Student: Which surface does the binder cover? The target is a Ner winged helix-turn-helix DNA-binding domain-containing protein from Desulfuromonas, possibly just one domain: MAEQEVTPQTPLEIKIALMRKNCLQADIARTCEVSRSHVNRVIQGNVVSDRVQRQIASEIGYPVEEVFPDRYPASGPGPRVQPVEHRAAS

The starting antibody Fv is: VH: EVQLVESGGSVVQPGRALRLSCAASGIILSDDNSYWVRQAPGKGLEWLGVIKPKTGSTYYADSVKGRFTISRDNSKNTLYLQMNSLRIEDTAVYYCAKVILKSPFSNKLDGVWGQGTTVTVSS VL: QSVLTQPRSVSGSPGQSVTISCTGTSSKPVDWDAVSWYQQHPGKAPKFMIYDVSERASGVPDRFSGSKSGNTASLIISGLQAEDEADYYCSSFPDDNHRVFGGGTQLTVL

The predicted pose of the binder on its target:
């Protein structure tokens, strides 16, 4: 039975994905030279940081635009300022 | 105690090659990024490149890309800088450096630098 | 050609405060959420002092602090002491894989 893989997006899902890769938030912090609390704020969605978000996505093995879709819109003719149709419709 | 010790600096002629070593103790080099940084006489710090943990991917400053190669020997816990096609402007003190967490219980980062090794490129 | 611009020198008297600035150019942006500061005494290796803009590295006294505003980061040294006389470098990341240093600032304690 193949189980559908869900891209981690919520703080809990991201933390679980990091644990499965044996990657601590402290490892992200050390690599990016930021504090652990900085990394946690990015995971919680309270701070936007391109470098930290890309490092997280890289460690868990997903495209950064899938893990952080609000920061990195997938596609479109221009900026996505209104998610009238949420991703669930696709 | 965590230490980094550079060696291999010498006086060489332009166009020659030289390999620098950075021996680490008290830490495992492959756990964190490892950097090379140089400082020409009377000048500021210049970042040269990095070797990433785990993957060992390397990235370089434009000033040395294609001429310098960073490598790591995990069995000897030693970082290397292979410098080819040396130029007079490569004359500097060369440092290896890391940003680490000294223990799993620490919430603060620490920086570790070697004492430096001097490379002089002259005719 | 330094991406990060620092004043060439600053000075202060013992017990006073000084601020060292680190300013980026709009043409070569860096990560202003990951600024670090290094201290270097003559003939010595640099010492990691501040990271994450304002976090003190291990063993760094609290009279050293950092801040940022726009494309400028600042190192603030309060209660100046004679041993603070050194060169100071800011550093940040233009991208995920590269680092740059500022040109350095010579601090003199008068």

Tutor: It covers a charged helical patch, from R30 through the E33–S35 loop to H38, plus the region around R51. Numbering is sequential along each chain; HC and LC mark the binder's heavy and light chains, and unmarked residues are the target's. Every effect comes from comparing how a model rates predicted interfaces, so structures and outcomes alike are computed, not measured.

Student: What happens with HC D31E, HC V99F and LC F93Y?

Tutor: HC D31 has a backbone hydrogen bond with R30, HC V99 rests against E33, and LC F93 against E33 and R51. The design ranks lower. LC Y93 hydrogen-bonds to E33, but the binder shifts and HC E31 only grazes R30, which may outweigh that gain.

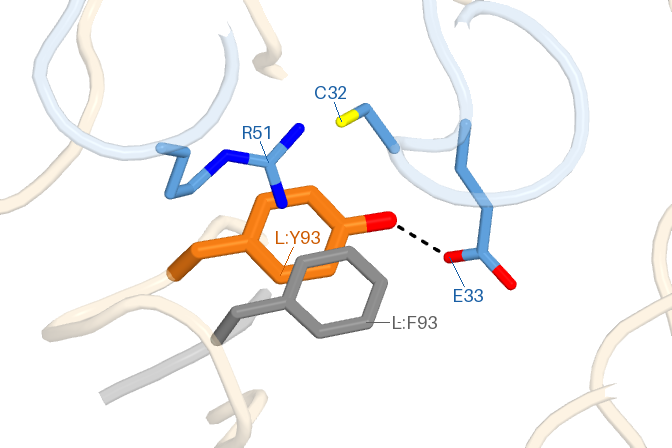
LC F93Y beside C32, E33 and R51, with the old side chain gray, the new one orange and target residues blue. In every panel, a dashed line is a polar contact in that particular model; a bond that most other predictions lack is treated as absent in the text.

Student: And HC V99I with LC F93N?

Tutor: Both original residues touch E33, and LC F93 also meets R51. Computed binding goes down. LC N93 hydrogen-bonds to R51, but the binder moves, HC I99 hardly reaches E33, and LC D52 loses its bond to H38. Neither change can be blamed alone.

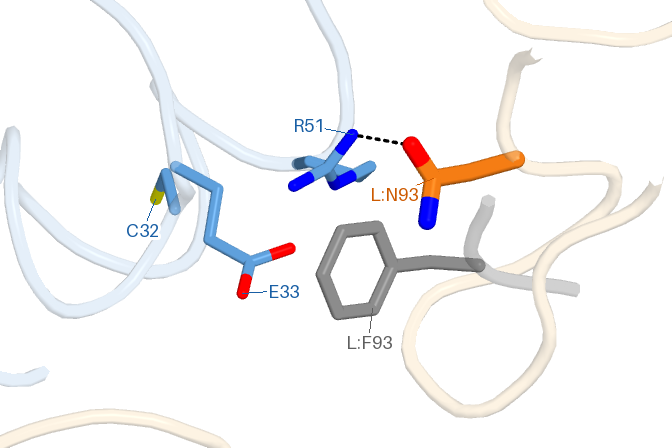
LC F93N with C32, E33 and R51.

Student: What about HC N107S and LC F93M?

Tutor: HC N107, in CDR-H3, brushes R36, while LC F93 spans E33 and R51. The modelled interaction gets weaker. HC S107 merely brushes S35, and LC M93 keeps only R51. The binder shifts, and LC D52 loses its bond to the S35 backbone, a possible cost.

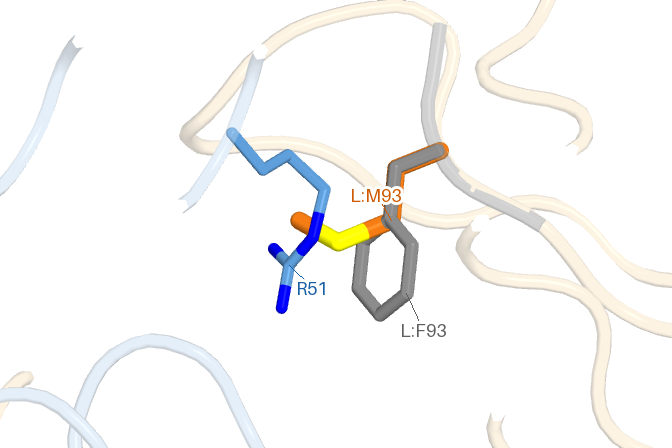
LC F93M near R51, with the old binder overlaid on the new pose.

Student: Suppose we make HC V99Y and LC F93Q?

Tutor: These again replace two neighbours of E33. The design ranks far lower, and the model cannot place it reliably. Tyrosine might crowd the site, but there are no dependable contacts to check.

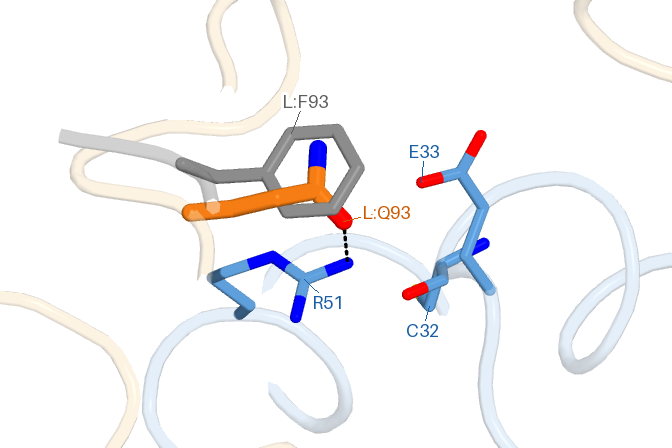
LC F93Q with C32, E33 and R51.

Student: How does HC N107D do with LC F93N?

Tutor: Beforehand, HC N107 skims R36 and LC F93 lies against E33 and R51. Computed binding goes up, making this the best design so far. In a shifted pose, HC D107 hydrogen-bonds to S37 and the backbone of R36 and S37, while LC N93 bonds to R51. A carboxylate suits the exposed backbone NH groups at a helix's start. Since LC F93N also appeared in a lower-ranked design, the aspartate is the likelier contributor.

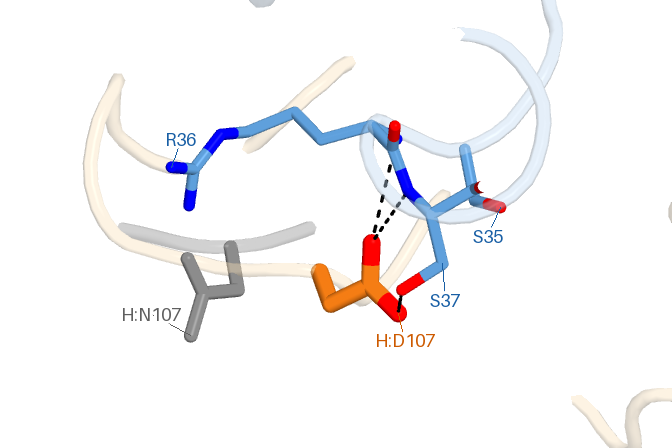
HC N107D with S35, R36 and S37.

Student: From there, what do HC D107L and LC D31F do?

Tutor: HC D107 holds R36 and S37; LC D31 bonds to S49 and forms a salt bridge with R51. Computed binding drops sharply, leaving no trustworthy pose. Hydrophobic side chains cannot supply those polar bonds, which probably explains it.

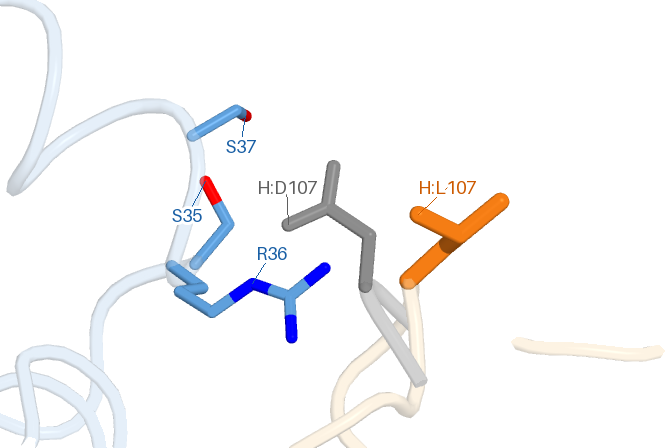
HC D107L with S35, R36 and S37.

Student: What about HC P53Y and HC P104D?

Tutor: HC P53, in CDR-H2, has no consistent contact, and HC P104 has a backbone bond with R36. The modelled interaction gets stronger, so both carry forward. HC Y53 hydrogen-bonds to D27 and lies against D27, R30 and T31. HC D104 keeps the backbone bond, touches L24 and A26, and pairs with R30, though near the like-charged D27. Either could help by covering more of this helix.

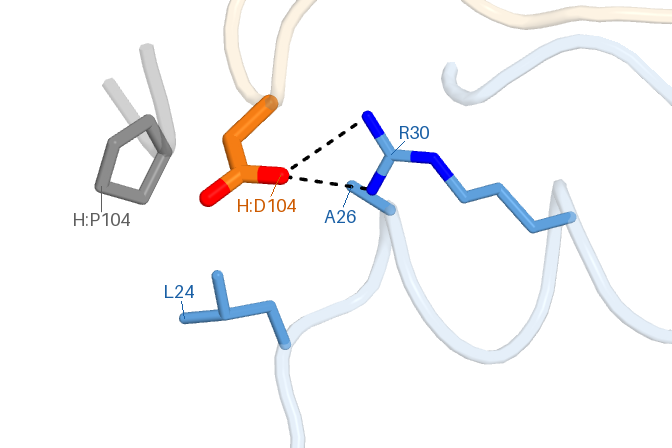
HC P104D with L24, A26 and R30.

Student: What if HC D104P restores the proline, alongside HC V99I?

Tutor: HC D104 has that R30 salt bridge, and HC V99 touches E33. The ranking holds level, so neither is kept. HC I99 still meets E33, while HC P104 makes only glancing contacts. That suggests HC Y53 supplied most of the previous round's gain.

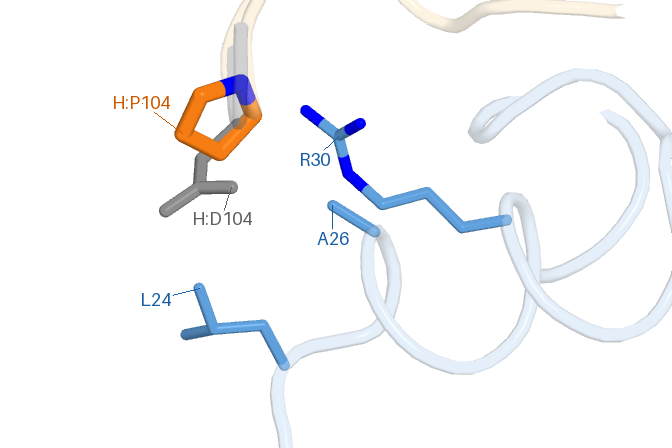
HC D104P with L24, A26 and R30.

Student: And HC Y35H with LC D33G?

Tutor: HC Y35 grazes E33; LC D33 rests on H38 and V47. Computed binding is essentially unchanged, and the best design so far stays. HC H35 gains a hydrogen bond to E33, while LC G33 scarcely reaches H38. Gain and loss may cancel.

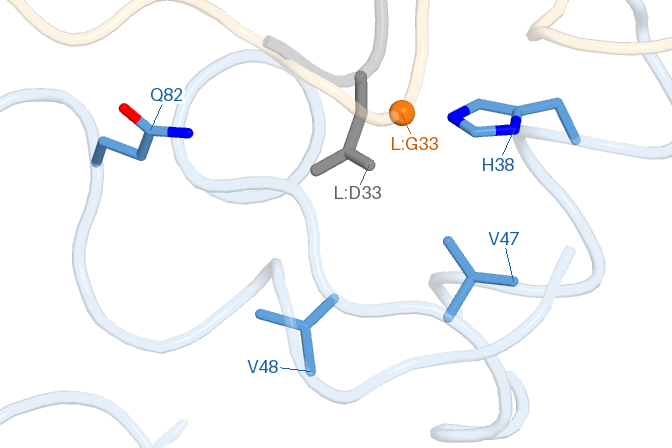
LC D33G with H38, V47, V48 and Q82.

Student: What comes of HC D32F and HC Y53S?

Tutor: HC D32 forms a salt bridge with R30, and HC Y53 covers D27, R30 and T31. This pair ranks lower. HC F32 touches R30 without balancing its charge, and little HC S53 only skims T31. Both losses plausibly loosen the hold on this helix.

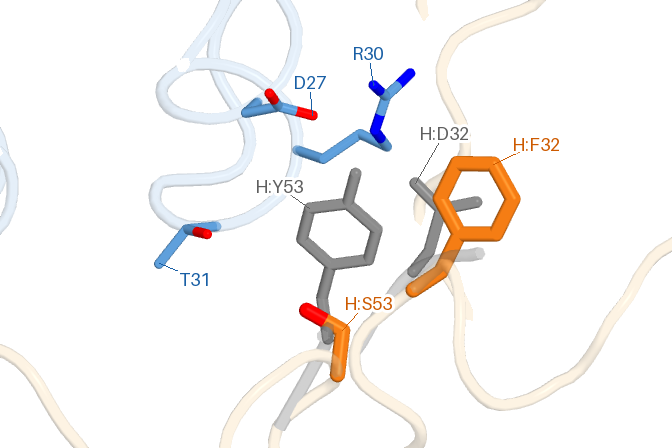
HC Y53S and HC D32F with D27, R30 and T31.

Student: How about LC Y51L and LC D52S?

Tutor: The framework residue LC Y51 brushes S35, while LC D52 touches V34 and bonds to both the backbone and side chain of S35. The modelled interaction gets much weaker. LC L51 has no lasting contact, and LC S52 loses the side-chain bond. Serine may be too short, though HC contacts with R36 also rearrange.

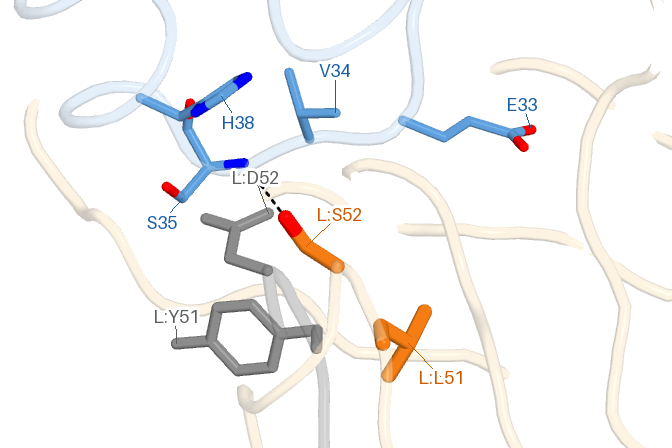
LC D52S and LC Y51L with E33, V34, S35 and H38.

Student: What do HC D104P, HC L109I and LC D96L do together?

Tutor: HC D104 pairs with R30, HC L109 lies on V34 and S35, and LC D96 sits near the like-charged D50. The ranking barely moves, so nothing is adopted. HC P104 just grazes R36, HC I109 keeps only V34, and LC L96 meets Q55. Relief from repulsion may offset lost packing.

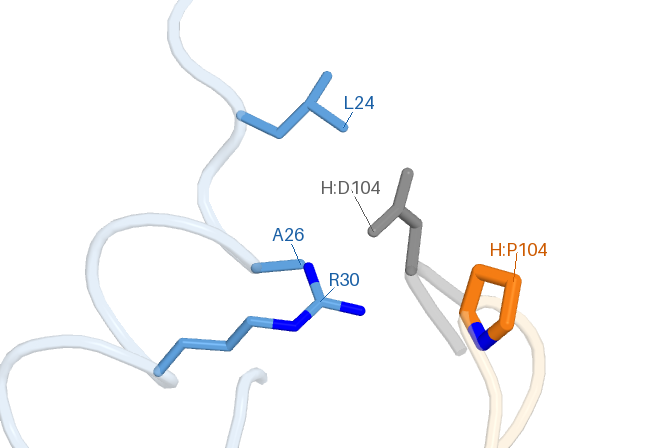
HC D104P with L24, A26 and R30.

Student: And HC L109G with LC P29A?

Tutor: HC L109 covers V34 and S35, and LC P29 touches V81. Down goes computed binding. The binder shifts, HC G109 makes no steady contact, and LC A29 only brushes D50 and V81. Smaller, more flexible residues probably support the fit less well.

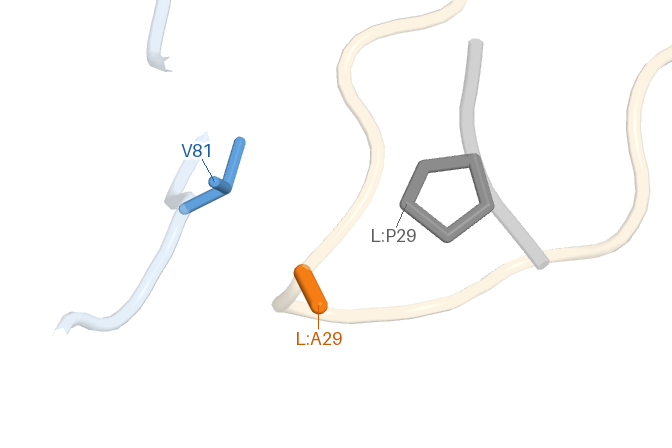
LC P29A near V81, with the old binder overlaid on the new pose.

Student: What about HC V99I and HC D104Y?

Tutor: HC V99 meets E33; HC D104 engages L24, A26, R30 and R36. The design ranks lower. HC I99 retains E33, but HC Y104 keeps only L24 and A26. The same design with proline held level, so tyrosine seems the problem, perhaps through bulk rather than lost charge.

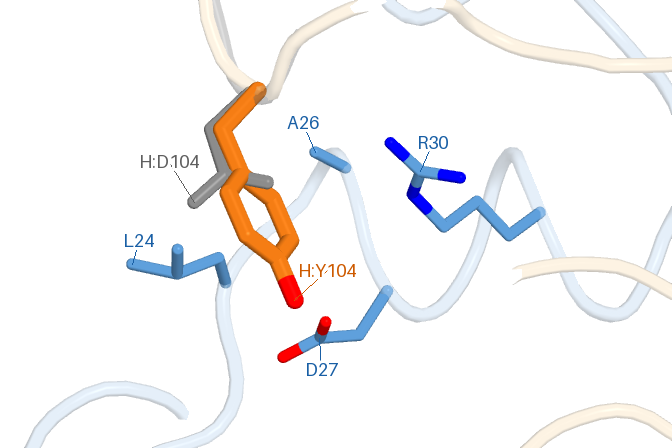
HC D104Y with L24, A26, D27 and R30.

Student: Suppose we combine HC V99I, HC D104P and HC L109I?

Tutor: The old residues touch E33, the R30 region, and V34 and S35, respectively. The modelled interaction weakens. HC I109 loses S35, and HC D107 loses its bond to the R36 backbone. The first two changes were neutral together, which points to HC L109I; its earlier branching may fit this loop poorly.

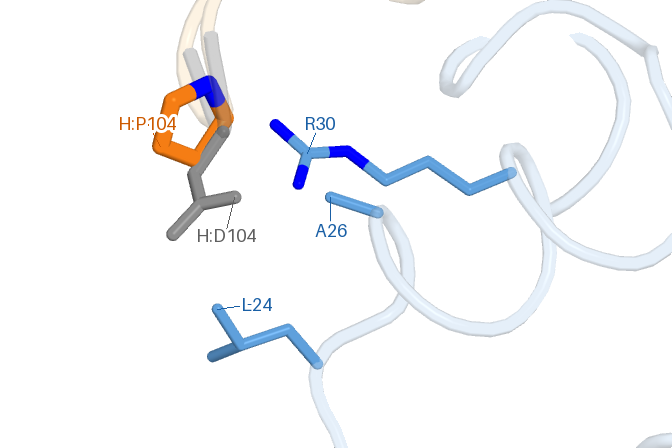
HC D104P with L24, A26 and R30.

Student: And HC V99I, HC D104P and LC D96L?

Tutor: HC V99 touches E33, HC D104 pairs with R30, and LC D96 faces D50. This ranks higher and becomes the best design so far. HC I99 grazes E33, HC P104 keeps the R36 backbone bond, LC L96 rests on Q55, and LC P29 gains D50 and R71. The HC pair alone was neutral, so LC D96L makes the difference, probably by replacing repulsion with packing.

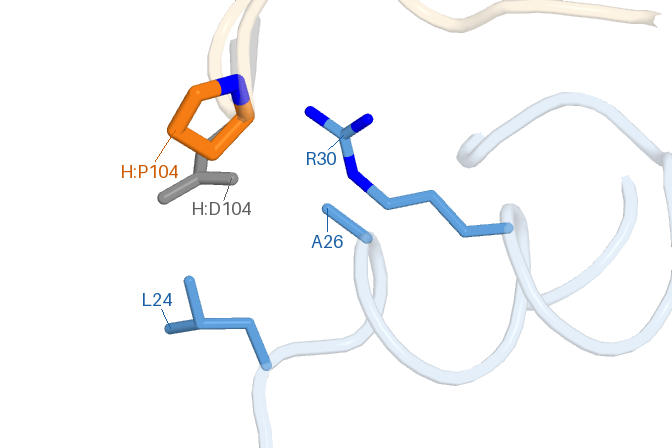
HC D104P with L24, A26 and R30.

Student: What follows from LC D31N, LC N93D and LC L96I?

Tutor: LC D31 now touches V48 and S49, bonds to the D50 backbone and pairs with R71. LC N93 bonds to E33 and touches R51, and LC L96 meets Q55. Computed binding falls steeply. LC N31 hardly touches D50, LC D93 pairs with R51 but sits near the negative E33, and LC I96 retains Q55. The two charge changes are the likeliest causes.

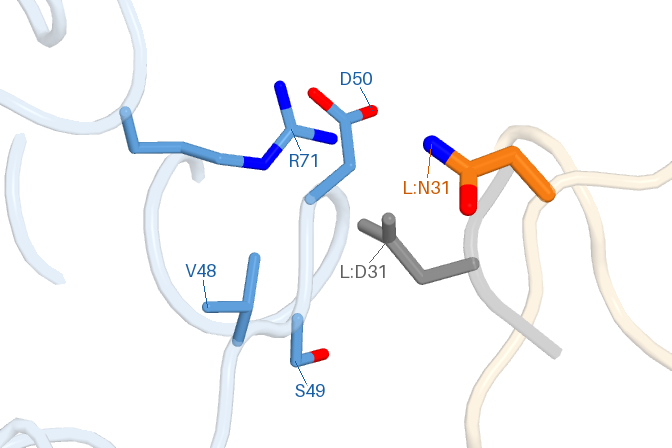
LC D31N with V48, S49, D50 and R71.

Student: What about HC L101N, HC L109I and LC L96F?

Tutor: HC L101 lies on A26 and R30, with a backbone bond to R30; HC L109 covers V34 and S35, and LC L96 touches Q55. The design ranks much lower. HC N101 keeps only packing against R30, HC I109 retains both partners, and LC F96 moves to R51 and R54. Lost contacts at both ends of the patch may be responsible, but no single change is isolated.

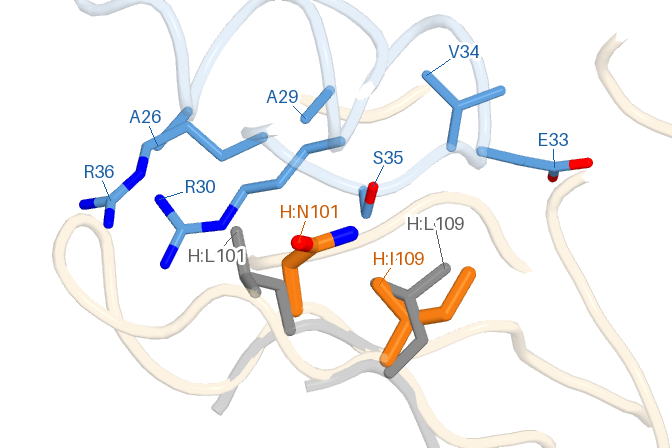
HC L101N and HC L109I with A26, A29, R30, E33, V34, S35 and R36.

Student: Which design comes out best overall?

Tutor: The one carrying HC P53Y, HC V99I, HC N107D, LC F93N and LC D96L, with HC P104 restored. It ranks far above the start, and its predicted interface is confident: VH: EVQLVESGGSVVQPGRALRLSCAASGIILSDDNSYWVRQAPGKGLEWLGVIKYKTGSTYYADSVKGRFTISRDNSKNTLYLQMNSLRIEDTAVYYCAKIILKSPFSDKLDGVWGQGTTVTVSS VL: QSVLTQPRSVSGSPGQSVTISCTGTSSKPVDWDAVSWYQQHPGKAPKFMIYDVSERASGVPDRFSGSKSGNTASLIISGLQAEDEADYYCSSNPDLNHRVFGGGTQLTVL

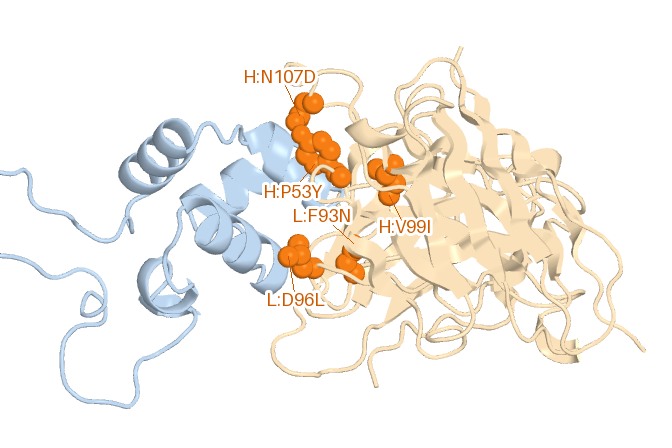
The final complex, with the target pale blue, the binder pale orange and side chains that differ from the start as orange spheres.

Student: So what does this target want from a binder?

Tutor: The predictions favor well-placed acids: HC D107 at R36 and S37, HC D32 at R30, LC D52 at S35, and LC D31 by R71. They favor tyrosine at HC 53 over D27 and R30, and neutral, polar asparagine at LC 93 between the oppositely charged E33 and R51. Leucine suits HC 101 against A26, HC 109 against V34 and S35, and LC 96 against Q55.

They argue against an acid at LC 96 near D50, aromatics at HC 99 or HC 104, isoleucine or glycine at HC 109, and removing those well-placed acids. Most of these preferences are inferred from grouped changes; the clearest evidence concerns LC 96, HC 104 and HC 109.